Side-chain requirements for a nanobody against the transcriptional regulator ModE

The site addressed on the DNA-binding transcriptional regulator ModE, from the PVC group, posed a problem of mixed chemistry. Its largely helical surface placed small nonpolar side chains among arginines, a lysine and a few acidic residues, so a binder had to cover hydrophobic patches while accommodating the charges around them. All structures and outcomes described here were computed predictions, and no affinity was measured.

The target sequence, possibly a single domain of the protein, was: MKLHVRIALATARDEEFCGAGVLELLAGIARHGSIQQAARDMGLSYVKALRILNQTEKELGLALLERRKGGAQRGSTALTPTARRFVRDFTRLRATIQKSAQQAFRPFQRVYERKKETR

The starting nanobody was: DVQLVESGGGLVQAGGSLGLSCAASGTIYSIIGMGWYRQAPGKQREMVATSILGVDEVYADSAKGRFTISRDNAKNTVYLQMNSLKPEDTAVYYCNYDGRGFDGRFRNYWGQGTQVTVSS

Modelled complex:
């Protein structure tokens, strides 16, 4: 028996707008310098990836992306400094919540987990 | 099923060095982040270093300049090189992984921990 804990930010109307999927998309953009490539790795269309990013920017009130100004990768897409801080902070929040949830789960697991046998 | 196994802990004198490793057993498709946390007796678990794919590495102030996080993507292994160790670094060190398995589910994993003891 395992506890799965899904963590997402939602609007006041209970509409989820940022969870692990948005983090994965942002990490992919940072790695590739390309929304299209990051979306492809996730099996998302470019248009759907843009809608996700726009919704996340709207709800957070943060610009997530910027164009690279110079160097060999000029014109490629990067995360803004604010977006990089957000990804870091949300990842730390998720790790903390997961640890607390697993600690709370142990007494429950001891009561309701069947003995481990091959059947 | 994915399990994280830390290794490399032990007893070392102040000023010494240790390298920790954390290997994931099983298949992980997508990694959001990997990190090292520690917990000293009677204290809360604290972040030591995090590496988020495609973004900056972050260190706690107590670790900056002494500790280095790195990873080997081919082996799904994250490392923590700890130099200039102090008695205050004595703790159980845990690795943490945040990522996606092939079943499409995001999972957060913790290792069982490895003891690091720094003697005066």
């Amino acid at each position: 028996m395992k506890l799965h804990v899904r963590i997402a930010l939602a609007t006041a109307r209970d509409e989820e707008f940022c969870g692990a999927g948005v983090l994965e998309l942002l990490a992919g953009i940072a790695r590739h310098g390309s929304i299209q490539q990051a979306a492809r790795d996730m099996g998302l269309s470019y248009v759907k990836a843009l809608r996700i990013l726009n919704q996340t920017e709207k709800e957070l009130g943060l610009a997530l992306l910027e164009r690279r100004k110079g160097g060999a990768q000029r014109g490629s897409t990067a995360l803004t400094p604010t977006a990089r801080r957000f990804v870091r902070d949300f990842t730390r929040l998720r790790a903390t919540i997961q640890k607390s949830a697993q600690q709370a789960f142990r007494p429950f697991q001891r009561v309701y987990e069947r003995k481990k046998e091959t059947r | 099923d994915v399990q994280l196994v830390e290794s490399g802990g032990g007893l070392v004198q102040a000023g010494g060095s240790l390298g920790l490793s954390c290997a994931a057993s099983g298949t992980i498709y997508s990694i959001i982040g990997m990190g090292w946390y520690r917990q000293a007796p009677g204290k809360q678990r604290e972040m030591v270093a995090t590496s988020i794919l495609g973004v900056d590495e972050v260190y706690a102030d107590s670790a900056k300049g002494r500790f280095t996080i790195s990873r080997d993507n081919a082996k799904n292994t994250v490392y923590l090189q700890m130099n200039s160790l102090k008695p205050e670094d004595t703790a159980v060190y845990y690795c943490n992984y945040d990522g996606r398995g092939f079943d499409g589910r995001f999972r957060n994993y913790w290792g069982q921990g490895t003891q690091v003891t720094v003697s005066s």

Residues were numbered sequentially along each chain, without an antibody numbering scheme. In the starting model, the nanobody's CDR1 loop lay against target A20, L23 and E24, and CDR2 lay mainly along the target helix from R84 to T91. CDR3 reached both regions, forming salt bridges with target E24 and R94, while framework residues covered target A95 and K99. Each candidate was made from the parent sequence, meaning the best design up to that point, and replaced it only if predicted to bind better.

The CDR2 mutation D56Q was predicted to weaken binding greatly. In the parent sequence, binder D56 formed a salt bridge with target R84. Glutamine can form hydrogen bonds but carries no charge, so loss of the ion pair was a likely cause, although the candidate could not be placed reliably on the target.

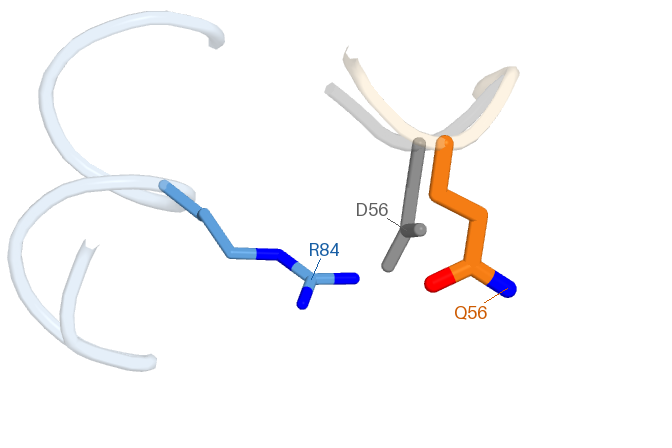
D56Q beside target R84, with the old side chain in gray, the new one in orange and the target in blue. The close-ups each come from a single predicted structure, whose polar contacts are dashed; the description keeps to bonds found in a majority of the models.

With D98W in CDR3, predicted binding was reduced. Binder D98 had been paired with target R94, and the mutation exchanged its small carboxylate for a large, neutral indole. No dependable complex was obtained, leaving both the missing charge and the added bulk as possible explanations.

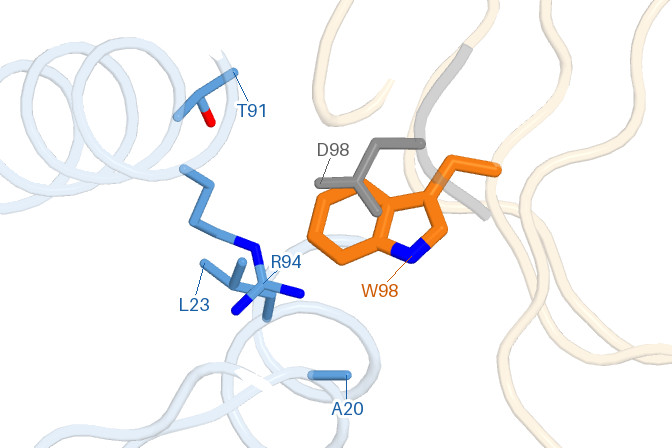
D98W with target A20, L23, T91 and R94.

A candidate combining D56Y in CDR2 with F106L in CDR3 was predicted to bind far worse. It gave up the acid facing target R84 and the phenyl ring that had rested against target A20, G21 and E24. Its binding geometry was uncertain and the two effects could not be separated, but D56Q suggested that losing the acid might have been sufficient.

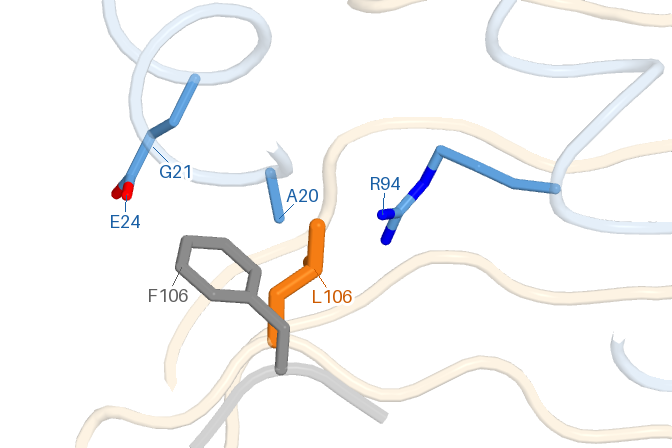
F106L near target A20, G21, E24 and R94.

In CDR1, I32Q was predicted to be damaging. Binder I32 had made nonpolar contact with target A20 and L23. The position of the glutamine could not be established, but an amide is costly to remove from water and would probably have found little compensation on these hydrocarbon side chains.

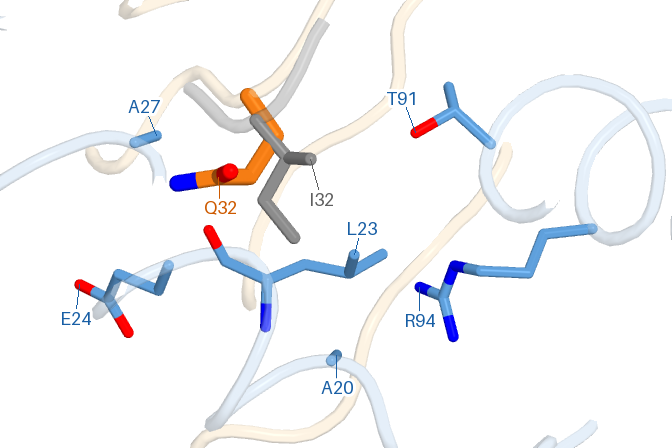
I32Q among target residues including A20, L23, E24 and A27.

Predicted binding was much weaker after the CDR2 mutation I52E. The isoleucine had lain against target V87, R88 and T91, and the candidate yielded no trustworthy arrangement. Despite the nearby arginine, this spot appeared to call for nonpolar contact, with a partly buried carboxylate a poor substitute.

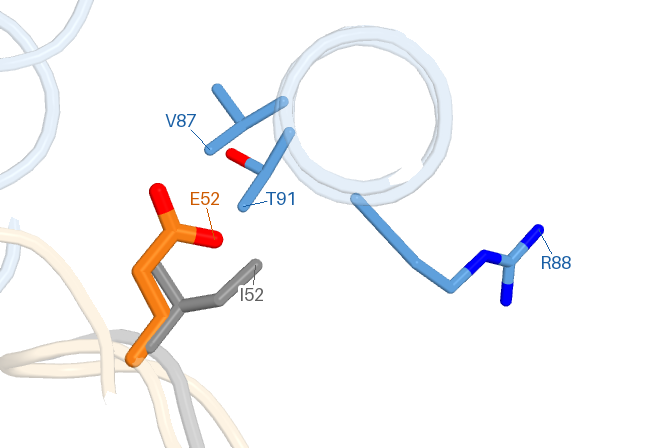
I52E facing target V87, R88 and T91.

Together, the CDR3 mutations D98E and F106L were predicted to strengthen binding greatly, and both entered the parent sequence. Binder E98 kept the salt bridge to target R94 with a side chain longer by a methylene group, while L106 retained contact with target A20 but not G21 or E24. The nanobody also shifted, bringing its I32, Q44 and E46 against target E24, Q103 and K99, respectively. Binder D1 lost its salt bridge to target K2, and binder R45 moved away from the similarly charged target K99. Exchanging a basic neighbor of that lysine for an acidic one plausibly helped, although neither mutation could be credited alone.

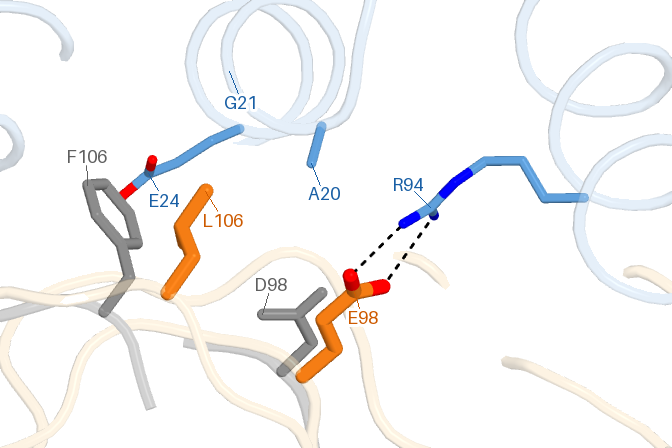
D98E and F106L with target A20, G21, E24 and R94.

The pairing of I32Y in CDR1 with G54F in CDR2 was predicted to be severely damaging. Binder I32 had touched target A20, L23 and E24, and the backbone of binder G54 had formed a hydrogen bond with target R84. Either aromatic ring might have crowded the interface, and replacing glycine might have strained the loop, but there was no reliable model to distinguish these possibilities.

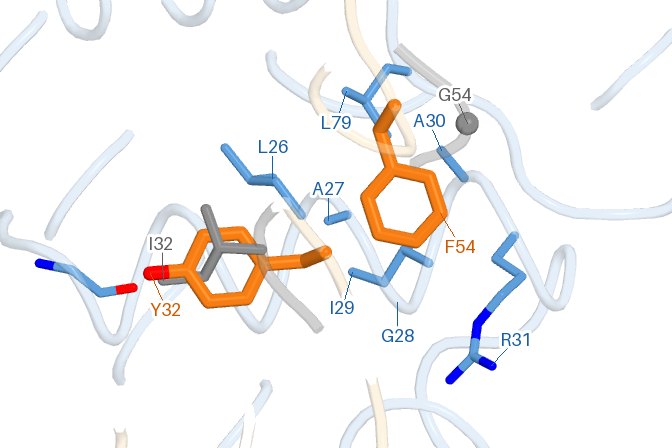
I32Y and G54F amid target residues including A20, L26, A27, R31 and L79.

Introducing S30D into CDR1 sharply reduced predicted binding. Binder S30 had formed a hydrogen bond with target E24 and also lay against target D41. Although the new contacts were unresolved, an aspartate beside these two acids would be expected to meet repulsion, and it lacked the hydroxyl that serine offered as a donor.

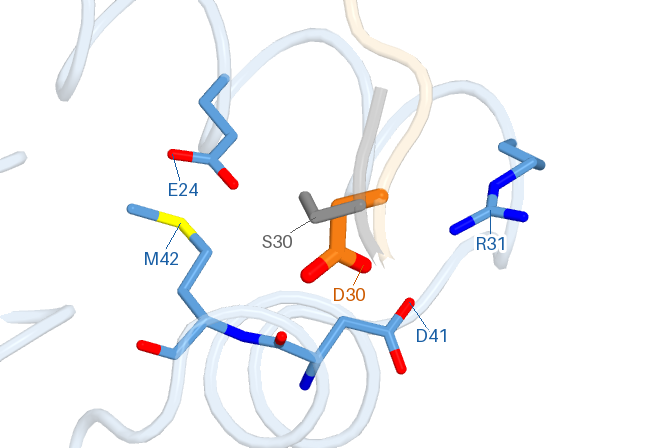
S30D with target E24, R31, D41 and M42.

The candidate carrying I32K in CDR1 and E57Q in CDR2 was predicted to bind much worse. Binder E57 had only grazed target R88, whereas I32 had covered target A20, L23 and E24. A charge on that partly nonpolar patch was the more likely fault, even with E24 nearby, but the mutations were not separated and the complex was poorly defined.

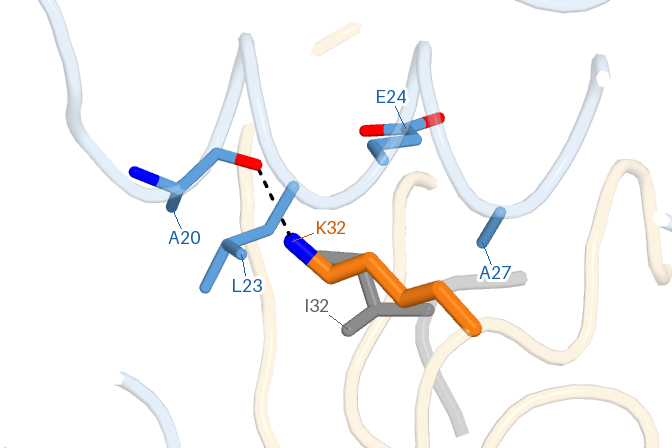
I32K near target A20, L23, E24 and A27.

For V58Y in CDR2, predicted binding was far weaker. The valine had contacted target R88, T91 and R92, whereas the tyrosine engaged only R88, adding a hydrogen bond to its backbone. Elsewhere, the backbone of binder V55 gained a hydrogen bond to target R84, but the salt bridge from binder E46 to target K99 and the contact of binder M47 with target A95 disappeared. The larger ring seemed to cost more in overall fit than the new hydrogen bonds repaid.

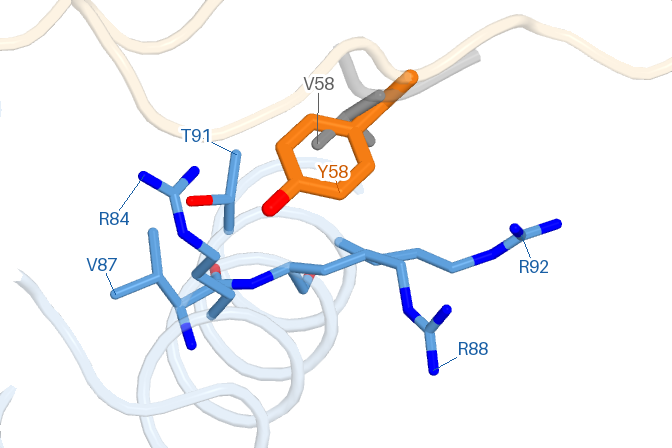
V58Y alongside target R84, V87, R88, T91 and R92.

Combining S30N in CDR1 with Y59D in CDR2 was predicted to weaken binding. Binder N30 kept the hydrogen bond to target E24 and added another to the backbone of target D41, while D59 turned a marginal contact with target R92 into a salt bridge. However, the nanobody shifted and, despite some other new contacts, its I32, Q44 and E46 lost their packing against target A20, Q103 and K99. These losses may have outweighed the attractive local interactions.

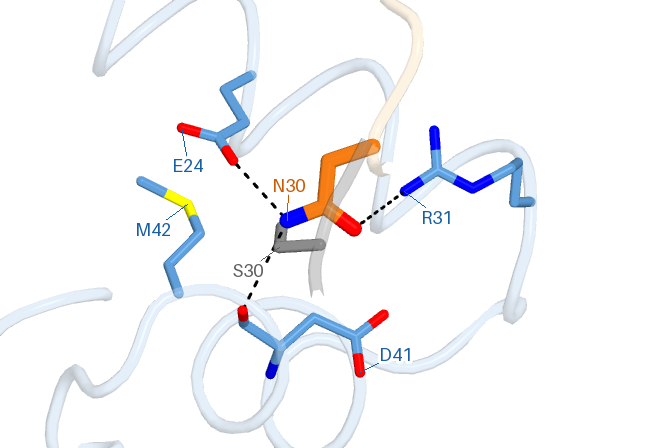
S30N beside target E24, R31, D41 and M42.

The single mutation Y59H also reduced predicted binding. Both tyrosine and histidine lay at the fringe of the interface, scarcely reaching target R92. Binder L53 moved from target R31 to L26, A27 and V87, binder D56 lost packing against target R88, and binder K64 drew away from the positive charge of R92. These mixed changes did not clearly explain the result.

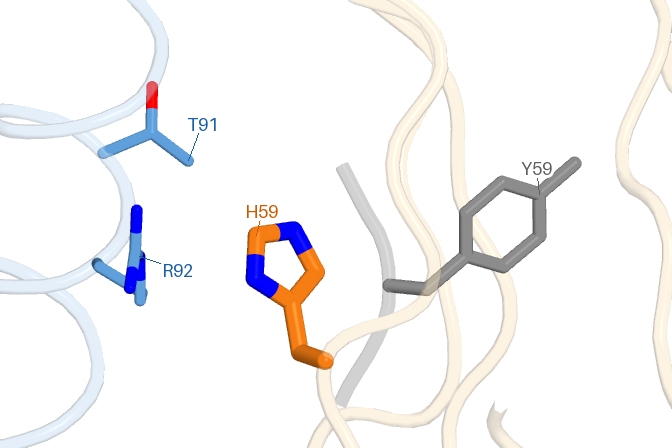
Y59H next to target T91 and R92.

In CDR1, S30T was predicted to be advantageous and was carried forward. Threonine preserved the hydrogen bond to target E24 and the contact with D41, and additionally reached target M42. Its extra methyl group probably supplied nonpolar contact without sacrificing the hydroxyl. CDR2 adjusted as well: binder I52 gained contact with target R88, L53 exchanged target R31 for A27 and L79, and V55 left target V87.

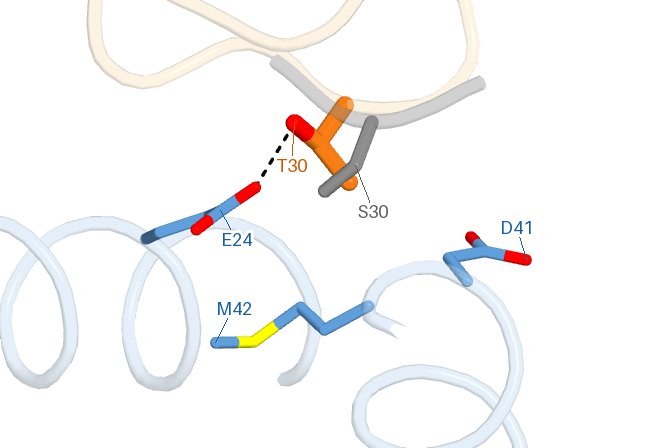
S30T with target E24, D41 and M42.

Predicted binding fell steeply when I52M and V58W were made together in CDR2. The original β-branched side chains had shared the target surface formed by V87, R88, T91 and R92. No credible placement emerged for the candidate. Excess bulk at position 58 would agree with V58Y, though the more flexible methionine may also have contributed.

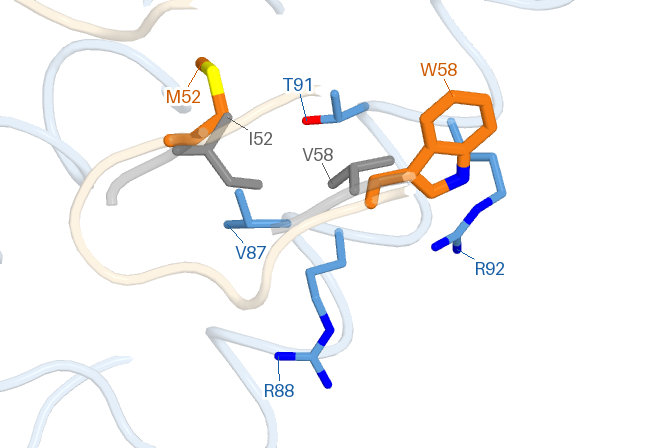
I52M and V58W facing target V87, R88, T91 and R92.

The CDR2 mutation D56P was predicted to be highly damaging. In the parent sequence, binder D56 now formed salt bridges with both target R84 and R88. Proline removed the charge and restricted the backbone, and its contacts could not be assigned with confidence. Loss of the carboxylate was the feature shared with the glutamine and tyrosine replacements, and thus the simplest explanation.

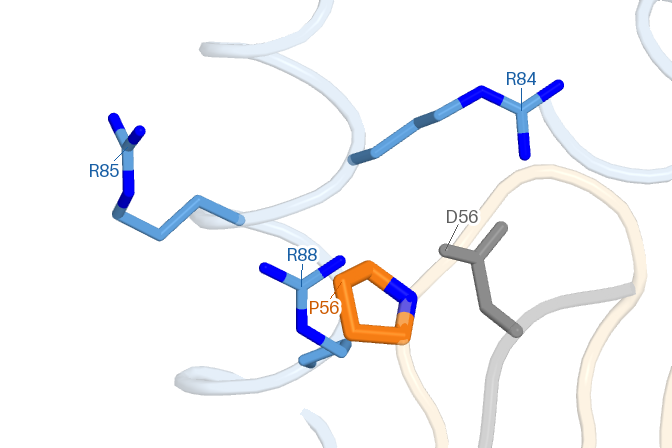
D56P near target R84, R85 and R88.

With I32W in CDR1, the nanobody was predicted to bind far worse. The indole was presumably too large for the space that isoleucine occupied against target A20, L23 and E24, although the model was too uncertain to show this. Taken with I32Q, the result suggested that both size and nonpolar character mattered here.

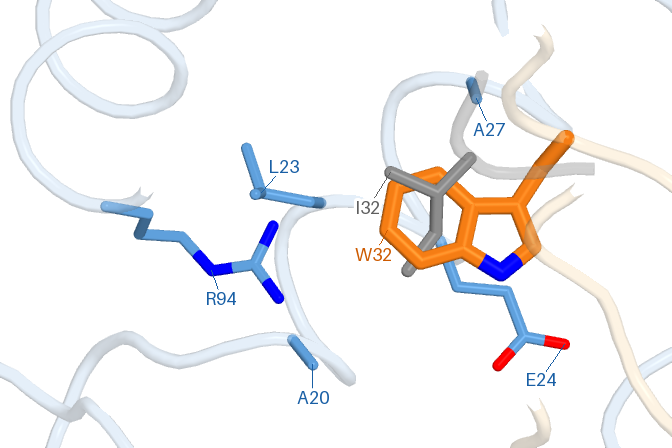
I32W among target A20, L23, E24, A27 and R94.

A candidate bearing T30K in CDR1 and V58Y in CDR2 had greatly reduced predicted binding. It replaced the compact threonine beside target E24, D41 and M42 and the valine against target R88, T91 and R92, and gave no well-defined complex. Because V58Y had already been very damaging alone, the effect of lysine was unclear, beyond its failure to rescue the candidate.

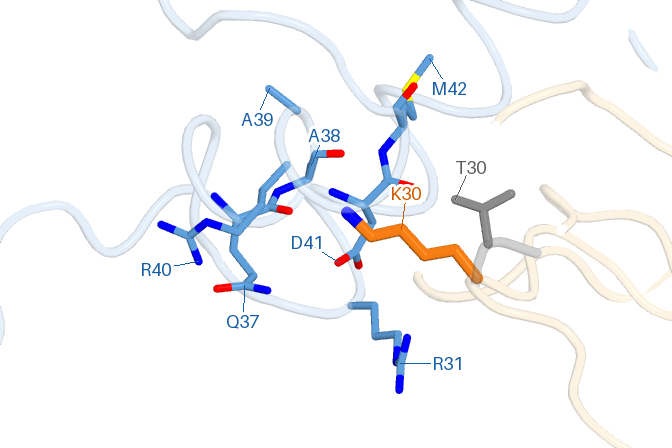
T30K with target R31 and the stretch from Q37 to M42.

Predicted binding was improved by Y29M in CDR1, which joined the parent sequence. Methionine, like the tyrosine before it, made only glancing contact with target R31 and D41. The mutation replaced a rigid ring with a flexible side chain at the edge of the site, but the contacts offered no explanation for the gain.

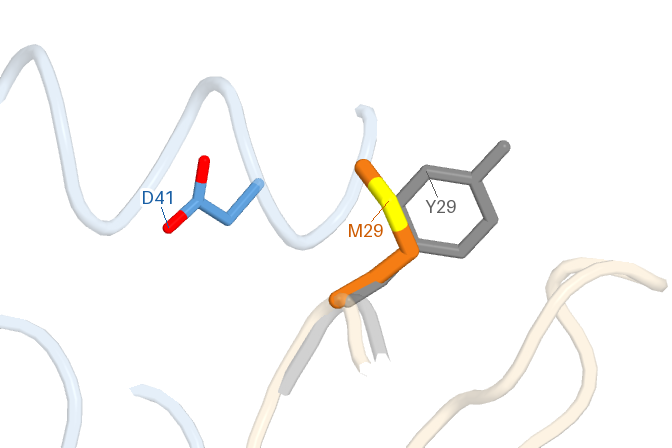
Y29M beside target D41.

The CDR1 reversion T30S was predicted to weaken binding. Serine kept the hydrogen bond to target E24 and the contact with D41 but no longer reached M42, and a new contact between binder L53 and target L26 evidently did not compensate. This mirrored S30T and supported a role for the threonine methyl group.

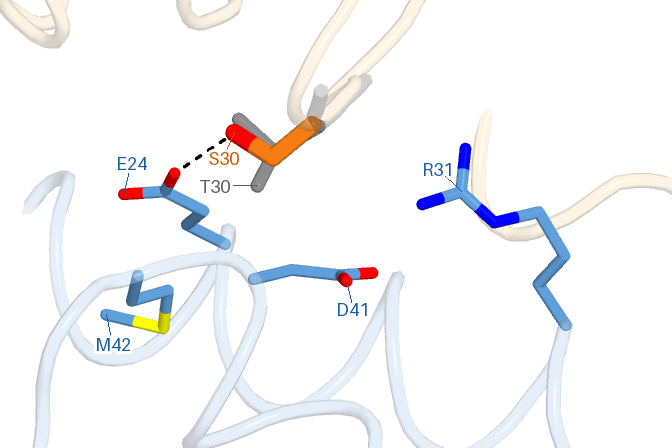
T30S with target E24, R31, D41 and M42.

The best design overall carried Y29M, S30T, D98E and F106L. Its interface was modelled with confidence, and it was predicted to bind far better than the starting nanobody.

Its sequence was: DVQLVESGGGLVQAGGSLGLSCAASGTIMTIIGMGWYRQAPGKQREMVATSILGVDEVYADSAKGRFTISRDNAKNTVYLQMNSLKPEDTAVYYCNYEGRGFDGRLRNYWGQGTQVTVSS

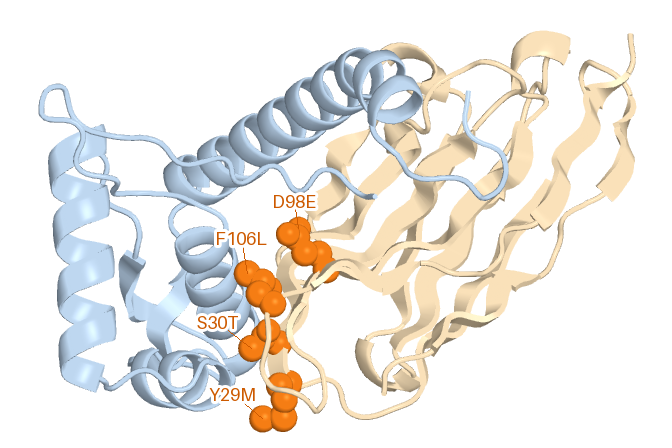
The whole final complex, with the target in pale blue, the binder in pale orange and the side chains that differ from the start as orange spheres.

Overall, the predictions favored a binder with aliphatic side chains of moderate size, bordered by complementary charges. Binder I32 and L106 covered the patch around target A20, while I52, L53 and V58 lay along the target helix from R84 to R92. Binder acids met the basic residues, with D56 facing target R84 and R88, E98 facing R94 and framework E46 facing K99. Target E24 was served by binder R100 and by a small hydroxyl side chain at position 30, preferably threonine. Methionine was favored over tyrosine at position 29 for no evident structural reason, and E98 and L106 were supported only as a pair.

The predictions disfavored removing the acids at binder positions 56 and 98, adding an acid at 30 or 52, making 32 polar, and placing aromatic rings at 32 or 58. Additional hydrogen bonds or salt bridges brought no predicted benefit in candidates that also lost the contact between framework E46 and target K99 along with other packing, suggesting that the fit of the whole interface mattered more than any one added bond.